The target was 2-C-methyl-D-erythritol 4-phosphate cytidylyltransferase from Verrucomicrobiota, an enzyme of isoprenoid precursor synthesis. Its site was a mostly helical surface with exposed nonpolar side chains and charged edges.

Target sequence: MGFDKIFAMLHGKPVLYWSIAGFQECADIHEIIVVTRAEKLDEVKKLVAAEKLTKVSAVVEGGAERHLSVWNGLRAIHAEGSQFVAIHDAARPLITPKLISACIALAKKNGSACCASPIPDTVKRASHENLVTEDVERQNLWAMQTPQIFSSALIMQAYASLMARNELVTDEVSAIQKIGKRVALLENDDYNFKITFPRDLPLAEQVIDIRNGQEKKR

Starting minibinder, 94 residues: RRKARFDEDGDVVLTPEEMAELMKEVEKIADEELKDNPKGREEFLRFVRIMRSGPQNGIGMTKAYAEKEELENLDDMIAHHLNTLRIVARRFRQ

Binder helices 2 and 4 initially covered target Trp71, Met156, Ala160 and Ala164, with salt bridges to target Arg75, Glu80 and Lys181 around them. All structures were computed, and each outcome reflected a model's assessment of the predicted interface rather than a measurement. Each step mutated the incumbent, the best binder so far.

The first step, p.Ile59Asn/p.Phe92Tyr, changed a loop isoleucine that grazed target Gln157 and a helix 4 phenylalanine lying against target Trp71 and Arg75. It came out behind in the prediction. Both new residues kept those partners, although binder Arg91 lost its backbone hydrogen bond to target Arg75. Neither mutation could be blamed alone.

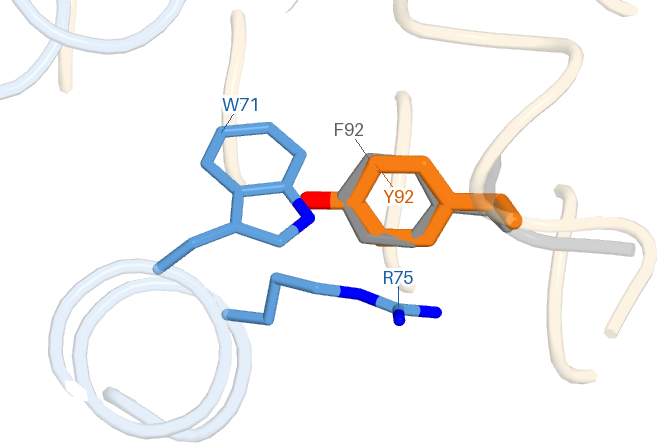
Mutation p.Phe92Tyr is shown with the old side chain gray, the new one orange, and target Trp71 and Arg75 blue. Dashes in these pictures mark polar contacts in a single prediction; the description keeps to bonds found in a majority of the models.

Next came p.Arg46Leu/p.Phe47Ile/p.Thr84Phe. On helix 2, Arg46 had hydrogen-bonded to the target's Ile77 backbone and Phe47 had touched target Trp71 and Met156; on helix 4, Thr84 had met target Ala164. The variant was expected to be a much weaker binder. It could not be placed reliably on the target, leaving the cause unresolved.

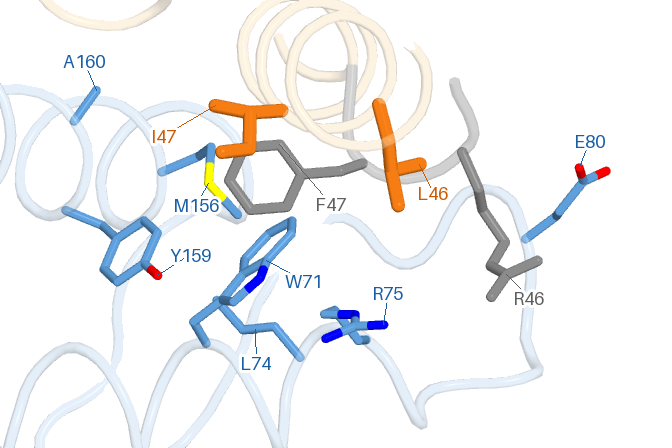
Mutations p.Arg46Leu/p.Phe47Ile appear with target Trp71, Glu80 and Met156.

In p.Phe47Trp/p.Phe92Tyr, two rings that touched target Trp71 were enlarged. The pair was predicted to be tolerated, without gain, and was not kept. Trp47 additionally reached target Leu74, Arg75 and Tyr159 and hydrogen-bonded to the Met156 backbone, but helix 2 lost its contacts with target Glu80. These effects may have cancelled.

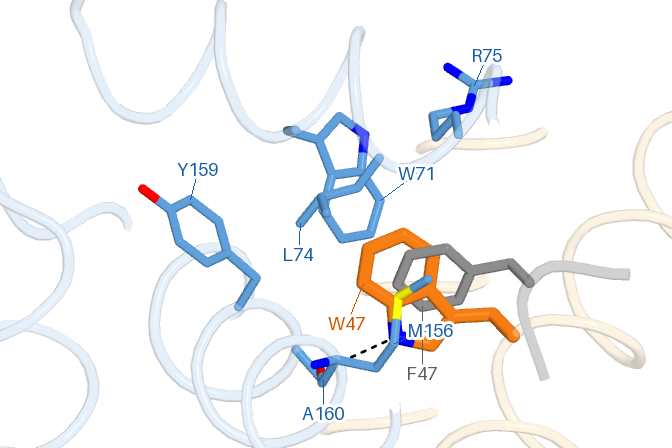
Mutation p.Phe47Trp is drawn among target Trp71, Leu74, Arg75, Met156 and Tyr159.

The single mutation p.Phe47Met replaced the ring against target Trp71 and Met156 with a flexible chain. It was predicted to be damaging. Met47 retained only Trp71, suggesting that a ring bridged the two target helices better.

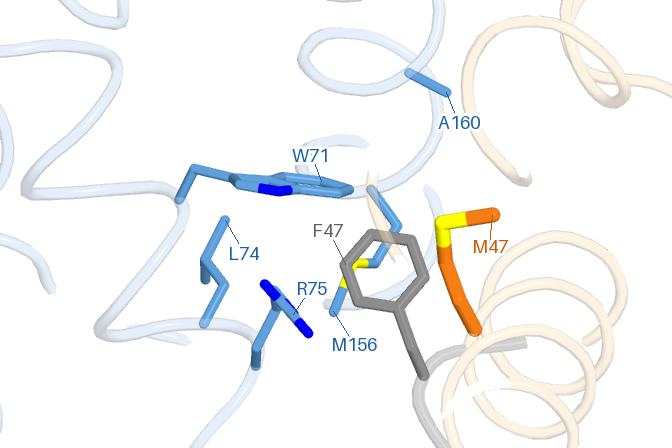
Target Trp71 and Met156 are shown around p.Phe47Met.

With p.Arg46His/p.Val88Ile, the changes fell on the arginine beside target loop residues Ile77, His78 and Glu80 and a helix 4 valine touching target Trp71 and Ala160. The prediction put this variant behind. His46 made additional hydrogen bonds to the loop and Ile88 kept the valine's partners, so the contacts did not explain the loss.

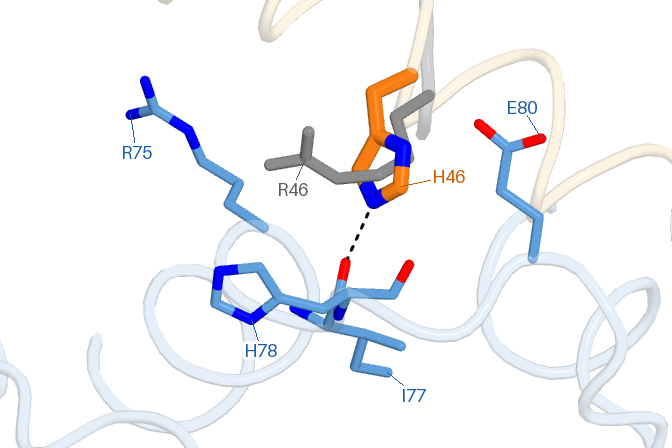
Mutation p.Arg46His appears beside target Ile77, His78 and Glu80.

The step p.Gly58Asn gave a side chain to a loop position with no lasting target contact. The result was expected to be a stronger binder and became the incumbent. Asn58 only brushed target Gln157, so the benefit may have come from restricting a flexible loop.

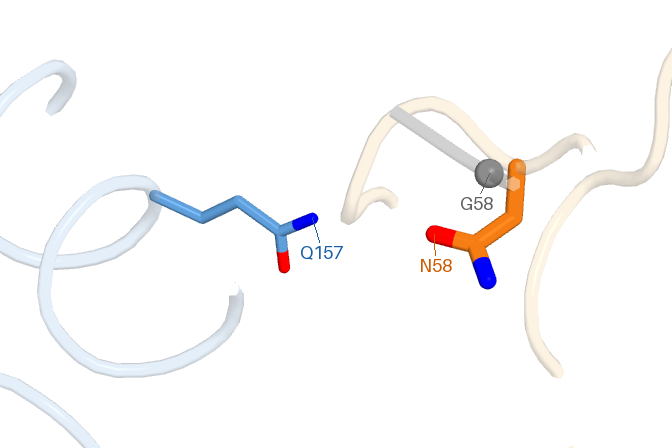
Mutation p.Gly58Asn is shown with target Gln157.

The neighboring binder residue, also without a stable target partner, was changed by p.Asn57Val. This came out behind in the prediction. Val57 found no partner either, while binder Phe47 and Ile50 lost contact with target Ala160 and Ser152, respectively. A branched valine may have altered the loop and shifted helix 2.

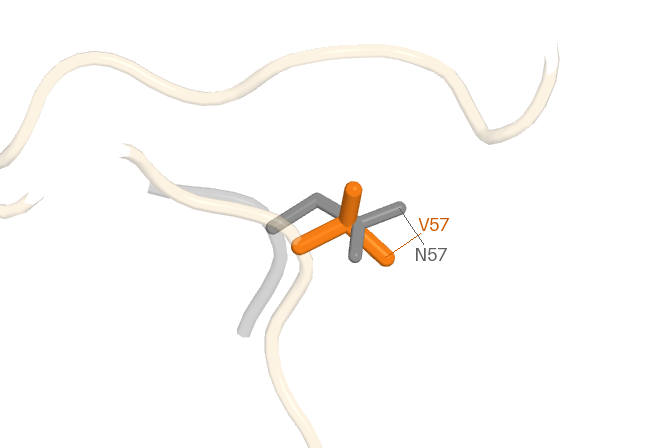
Mutation p.Asn57Val has no target residue near enough to draw.

Then p.Phe47Tyr/p.Val88Ile/p.Arg91Tyr changed three residues around target Trp71. Phe47 had also touched target Met156 and Ala160, Val88 had touched Ala160, and Arg91 had hydrogen-bonded to target Asn166 and the Met163 backbone. Predicted to be advantageous, the set was carried forward. Tyr47 hydrogen-bonded to the target's Met156 backbone, Ile88 reached target Ala164, and Tyr91 lay against target Trp71 and Met163. Fuller packing and a satisfied hydroxyl plausibly outweighed the lost salt bridge from binder Glu43 to target Arg75, though no single mutation could take the credit.

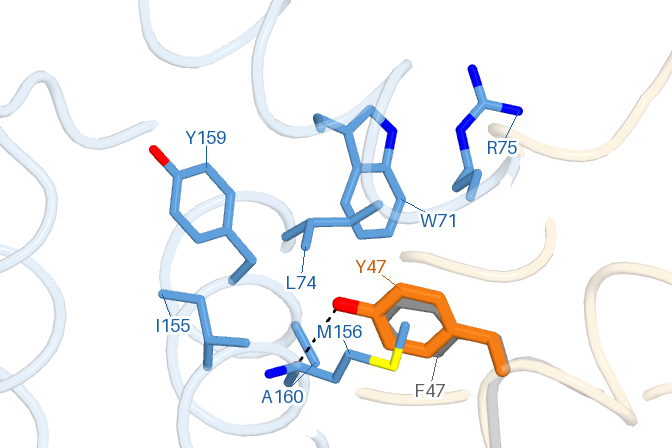
Mutation p.Phe47Tyr is drawn among target Trp71, Arg75 and Met156.

The pair p.Arg46Gly/p.Tyr47His removed the side chain bonded to the target's Ile77 backbone and shrank the ring bonded to its Met156 backbone. It was predicted to be severely damaging. Gly46 made no persistent contact, and His47 lost both target Trp71 and the hydrogen bond. Helix 2 had probably lost two adjacent anchors at once.

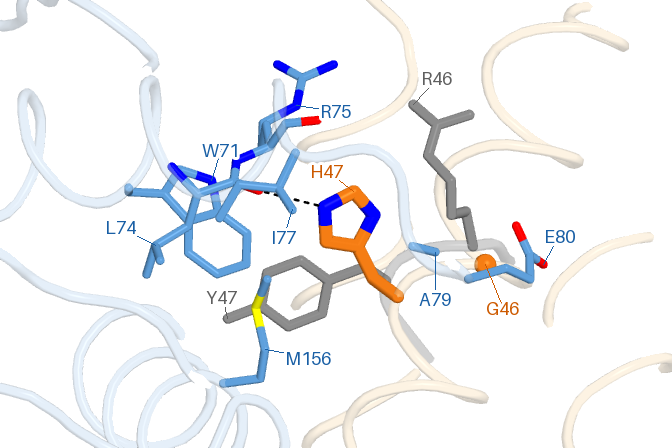
Mutations p.Arg46Gly/p.Tyr47His appear with target Trp71, Ile77, Glu80 and Met156.

With p.Tyr91Glu, a carboxylate replaced the ring resting on target Trp71 and Met163. A weaker binder was expected. Glu91 kept Trp71 and the backbone hydrogen bond to target Arg75 but lost Met163, suggesting that a smaller, acidic side chain covered this nonpolar patch poorly.

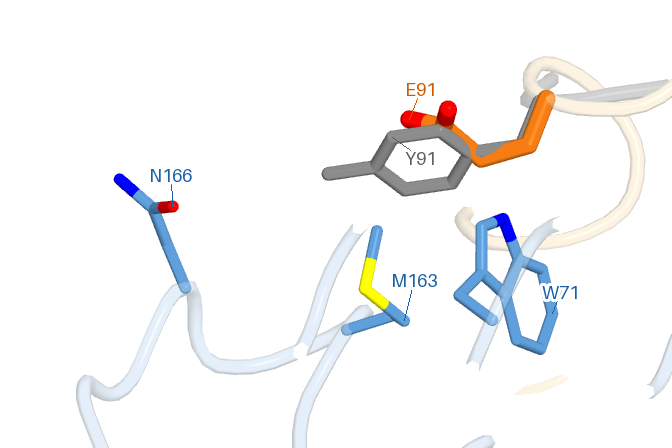
Target Trp71, Met163 and Asn166 are shown beside p.Tyr91Glu.

The step p.Tyr47Phe/p.Gly54Glu removed the hydroxyl bonded to the target's Met156 backbone and replaced a loop glycine that skimmed target Ala153. It fell behind the incumbent in the prediction. Glu54 settled against Ala153, while Phe47 lacked the hydrogen bond and the contact with target Arg75. That fitted a useful role for the hydroxyl, although the glutamate could also have contributed.

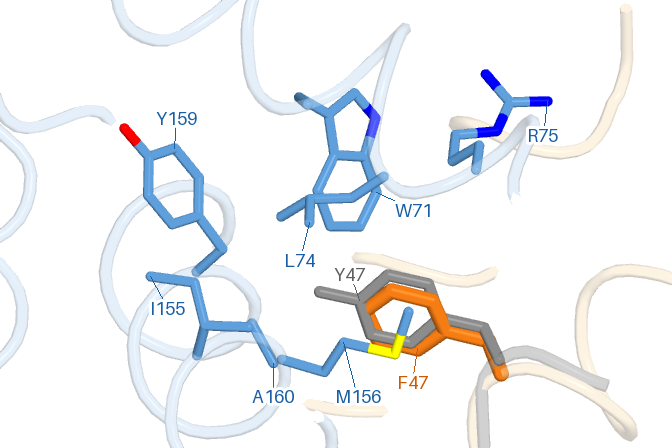
Mutation p.Tyr47Phe appears among target Trp71, Arg75 and Met156.

In p.Phe92Ser, a small polar residue replaced the ring against target Trp71 and Arg75. This variant was expected to be a far weaker binder. Ser92 made only glancing contact with Arg75, and binder Ile88 lost target Ala164. The ring probably held this end of helix 4 on the target.

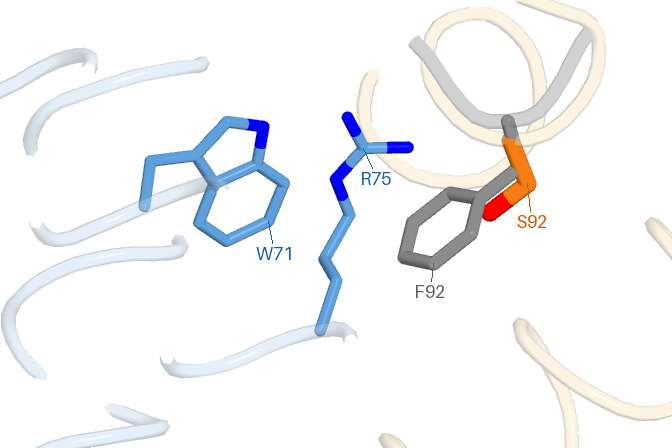
Mutation p.Phe92Ser is shown with target Trp71 and Arg75.

Next, p.Ala4Leu/p.Thr84Ile changed a loop alanine without a regular target partner and a threonine touching target Ala160 and Ala164. The pair came out ahead in the prediction and became the incumbent. Ile84 added target Ser161, which also gained a hydrogen bond from binder Tyr65. A nonpolar side chain likely suited the two target alanines, but an indirect effect of Leu4, still outside the interface, could not be excluded.

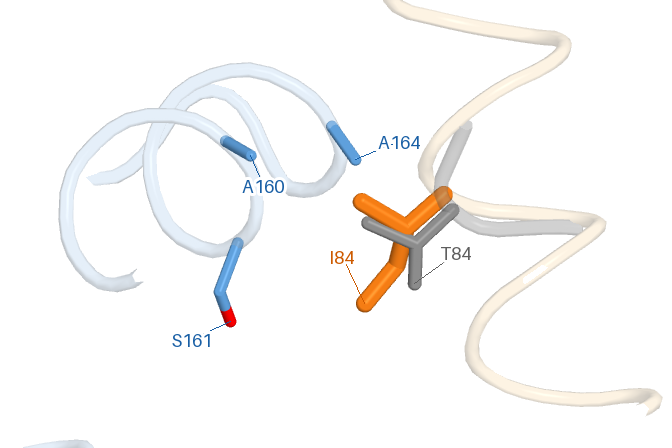
Mutation p.Thr84Ile is drawn beside target Ala160, Ser161 and Ala164.

The mutation p.Ile84Val shortened the side chain spanning target Ala160, Ser161 and Ala164. It came out level in the prediction, and isoleucine stayed. Val84 kept both alanines and lost Ser161, suggesting that this extra contact mattered little.

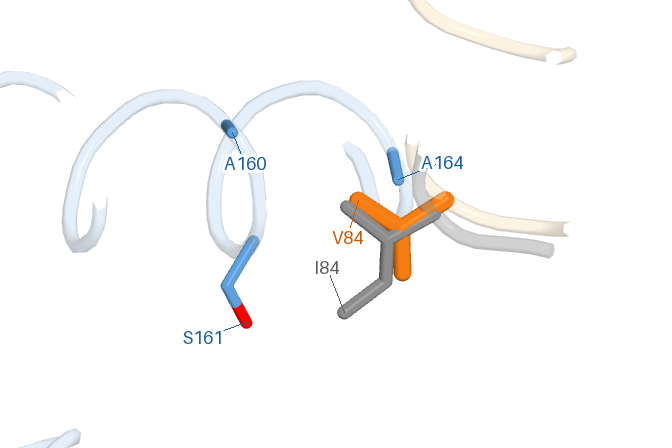
Target Ala160, Ser161 and Ala164 are shown around p.Ile84Val.

The step p.Asn57Val/p.Arg93Lys altered two loop residues that lacked sustained target contact. It was predicted to be damaging. Neither replacement engaged the target, but binder Ile50 lost target Ser152, and binder Met51 lost target Ala160 and a hydrogen bond to Gln157. The resemblance to p.Asn57Val alone pointed to an indirect effect of the valine.

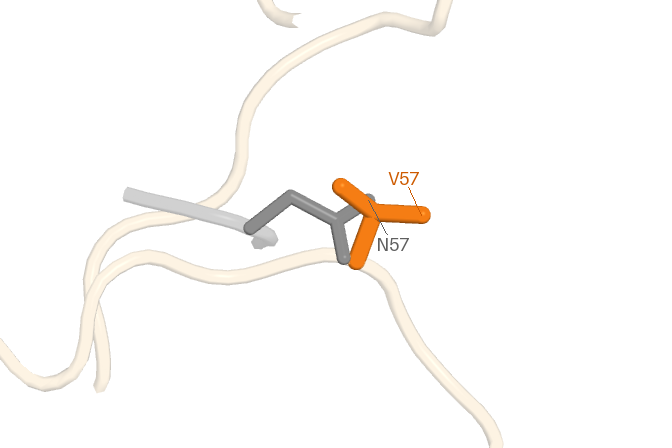
Mutation p.Asn57Val is shown with no target residue within drawing range.

The best design overall carried p.Ala4Leu/p.Phe47Tyr/p.Gly58Asn/p.Thr84Ile/p.Val88Ile/p.Arg91Tyr. Its interface was confidently modelled, and it was expected to be a much stronger binder than the starting design.

Final sequence: RRKLRFDEDGDVVLTPEEMAELMKEVEKIADEELKDNPKGREEFLRYVRIMRSGPQNNIGMTKAYAEKEELENLDDMIAHHLNILRIIARYFRQ

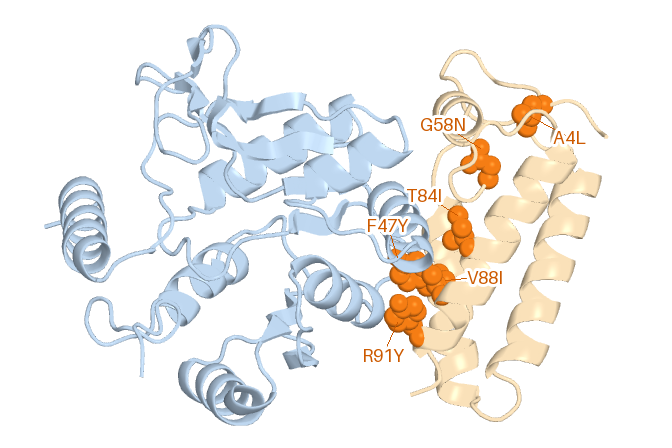
The final complex is shown with the target pale blue, the binder pale orange and the mutated side chains as orange spheres.

The predictions favored a binder that surrounded target Trp71 with aromatic rings at positions 47, 91 and 92, with Tyr47 also hydrogen-bonding to the target's Met156 backbone. Branched nonpolar residues suited the surface at target Ala160 and Ala164: isoleucine or valine at binder position 84, and isoleucine at 88, though the latter was never tested alone. Binder Ile50 and Met51, never varied, covered target Met156, while binder Arg46 held the target loop at Ile77. In the binder's own loop, asparagine was preferred at 57 and 58 despite little direct contact.

The clearest choices to avoid were serine at binder position 92, glutamate at 91, methionine at 47 and valine at 57. Every variant that replaced binder Arg46 also came out behind in the prediction, although each carried other mutations too.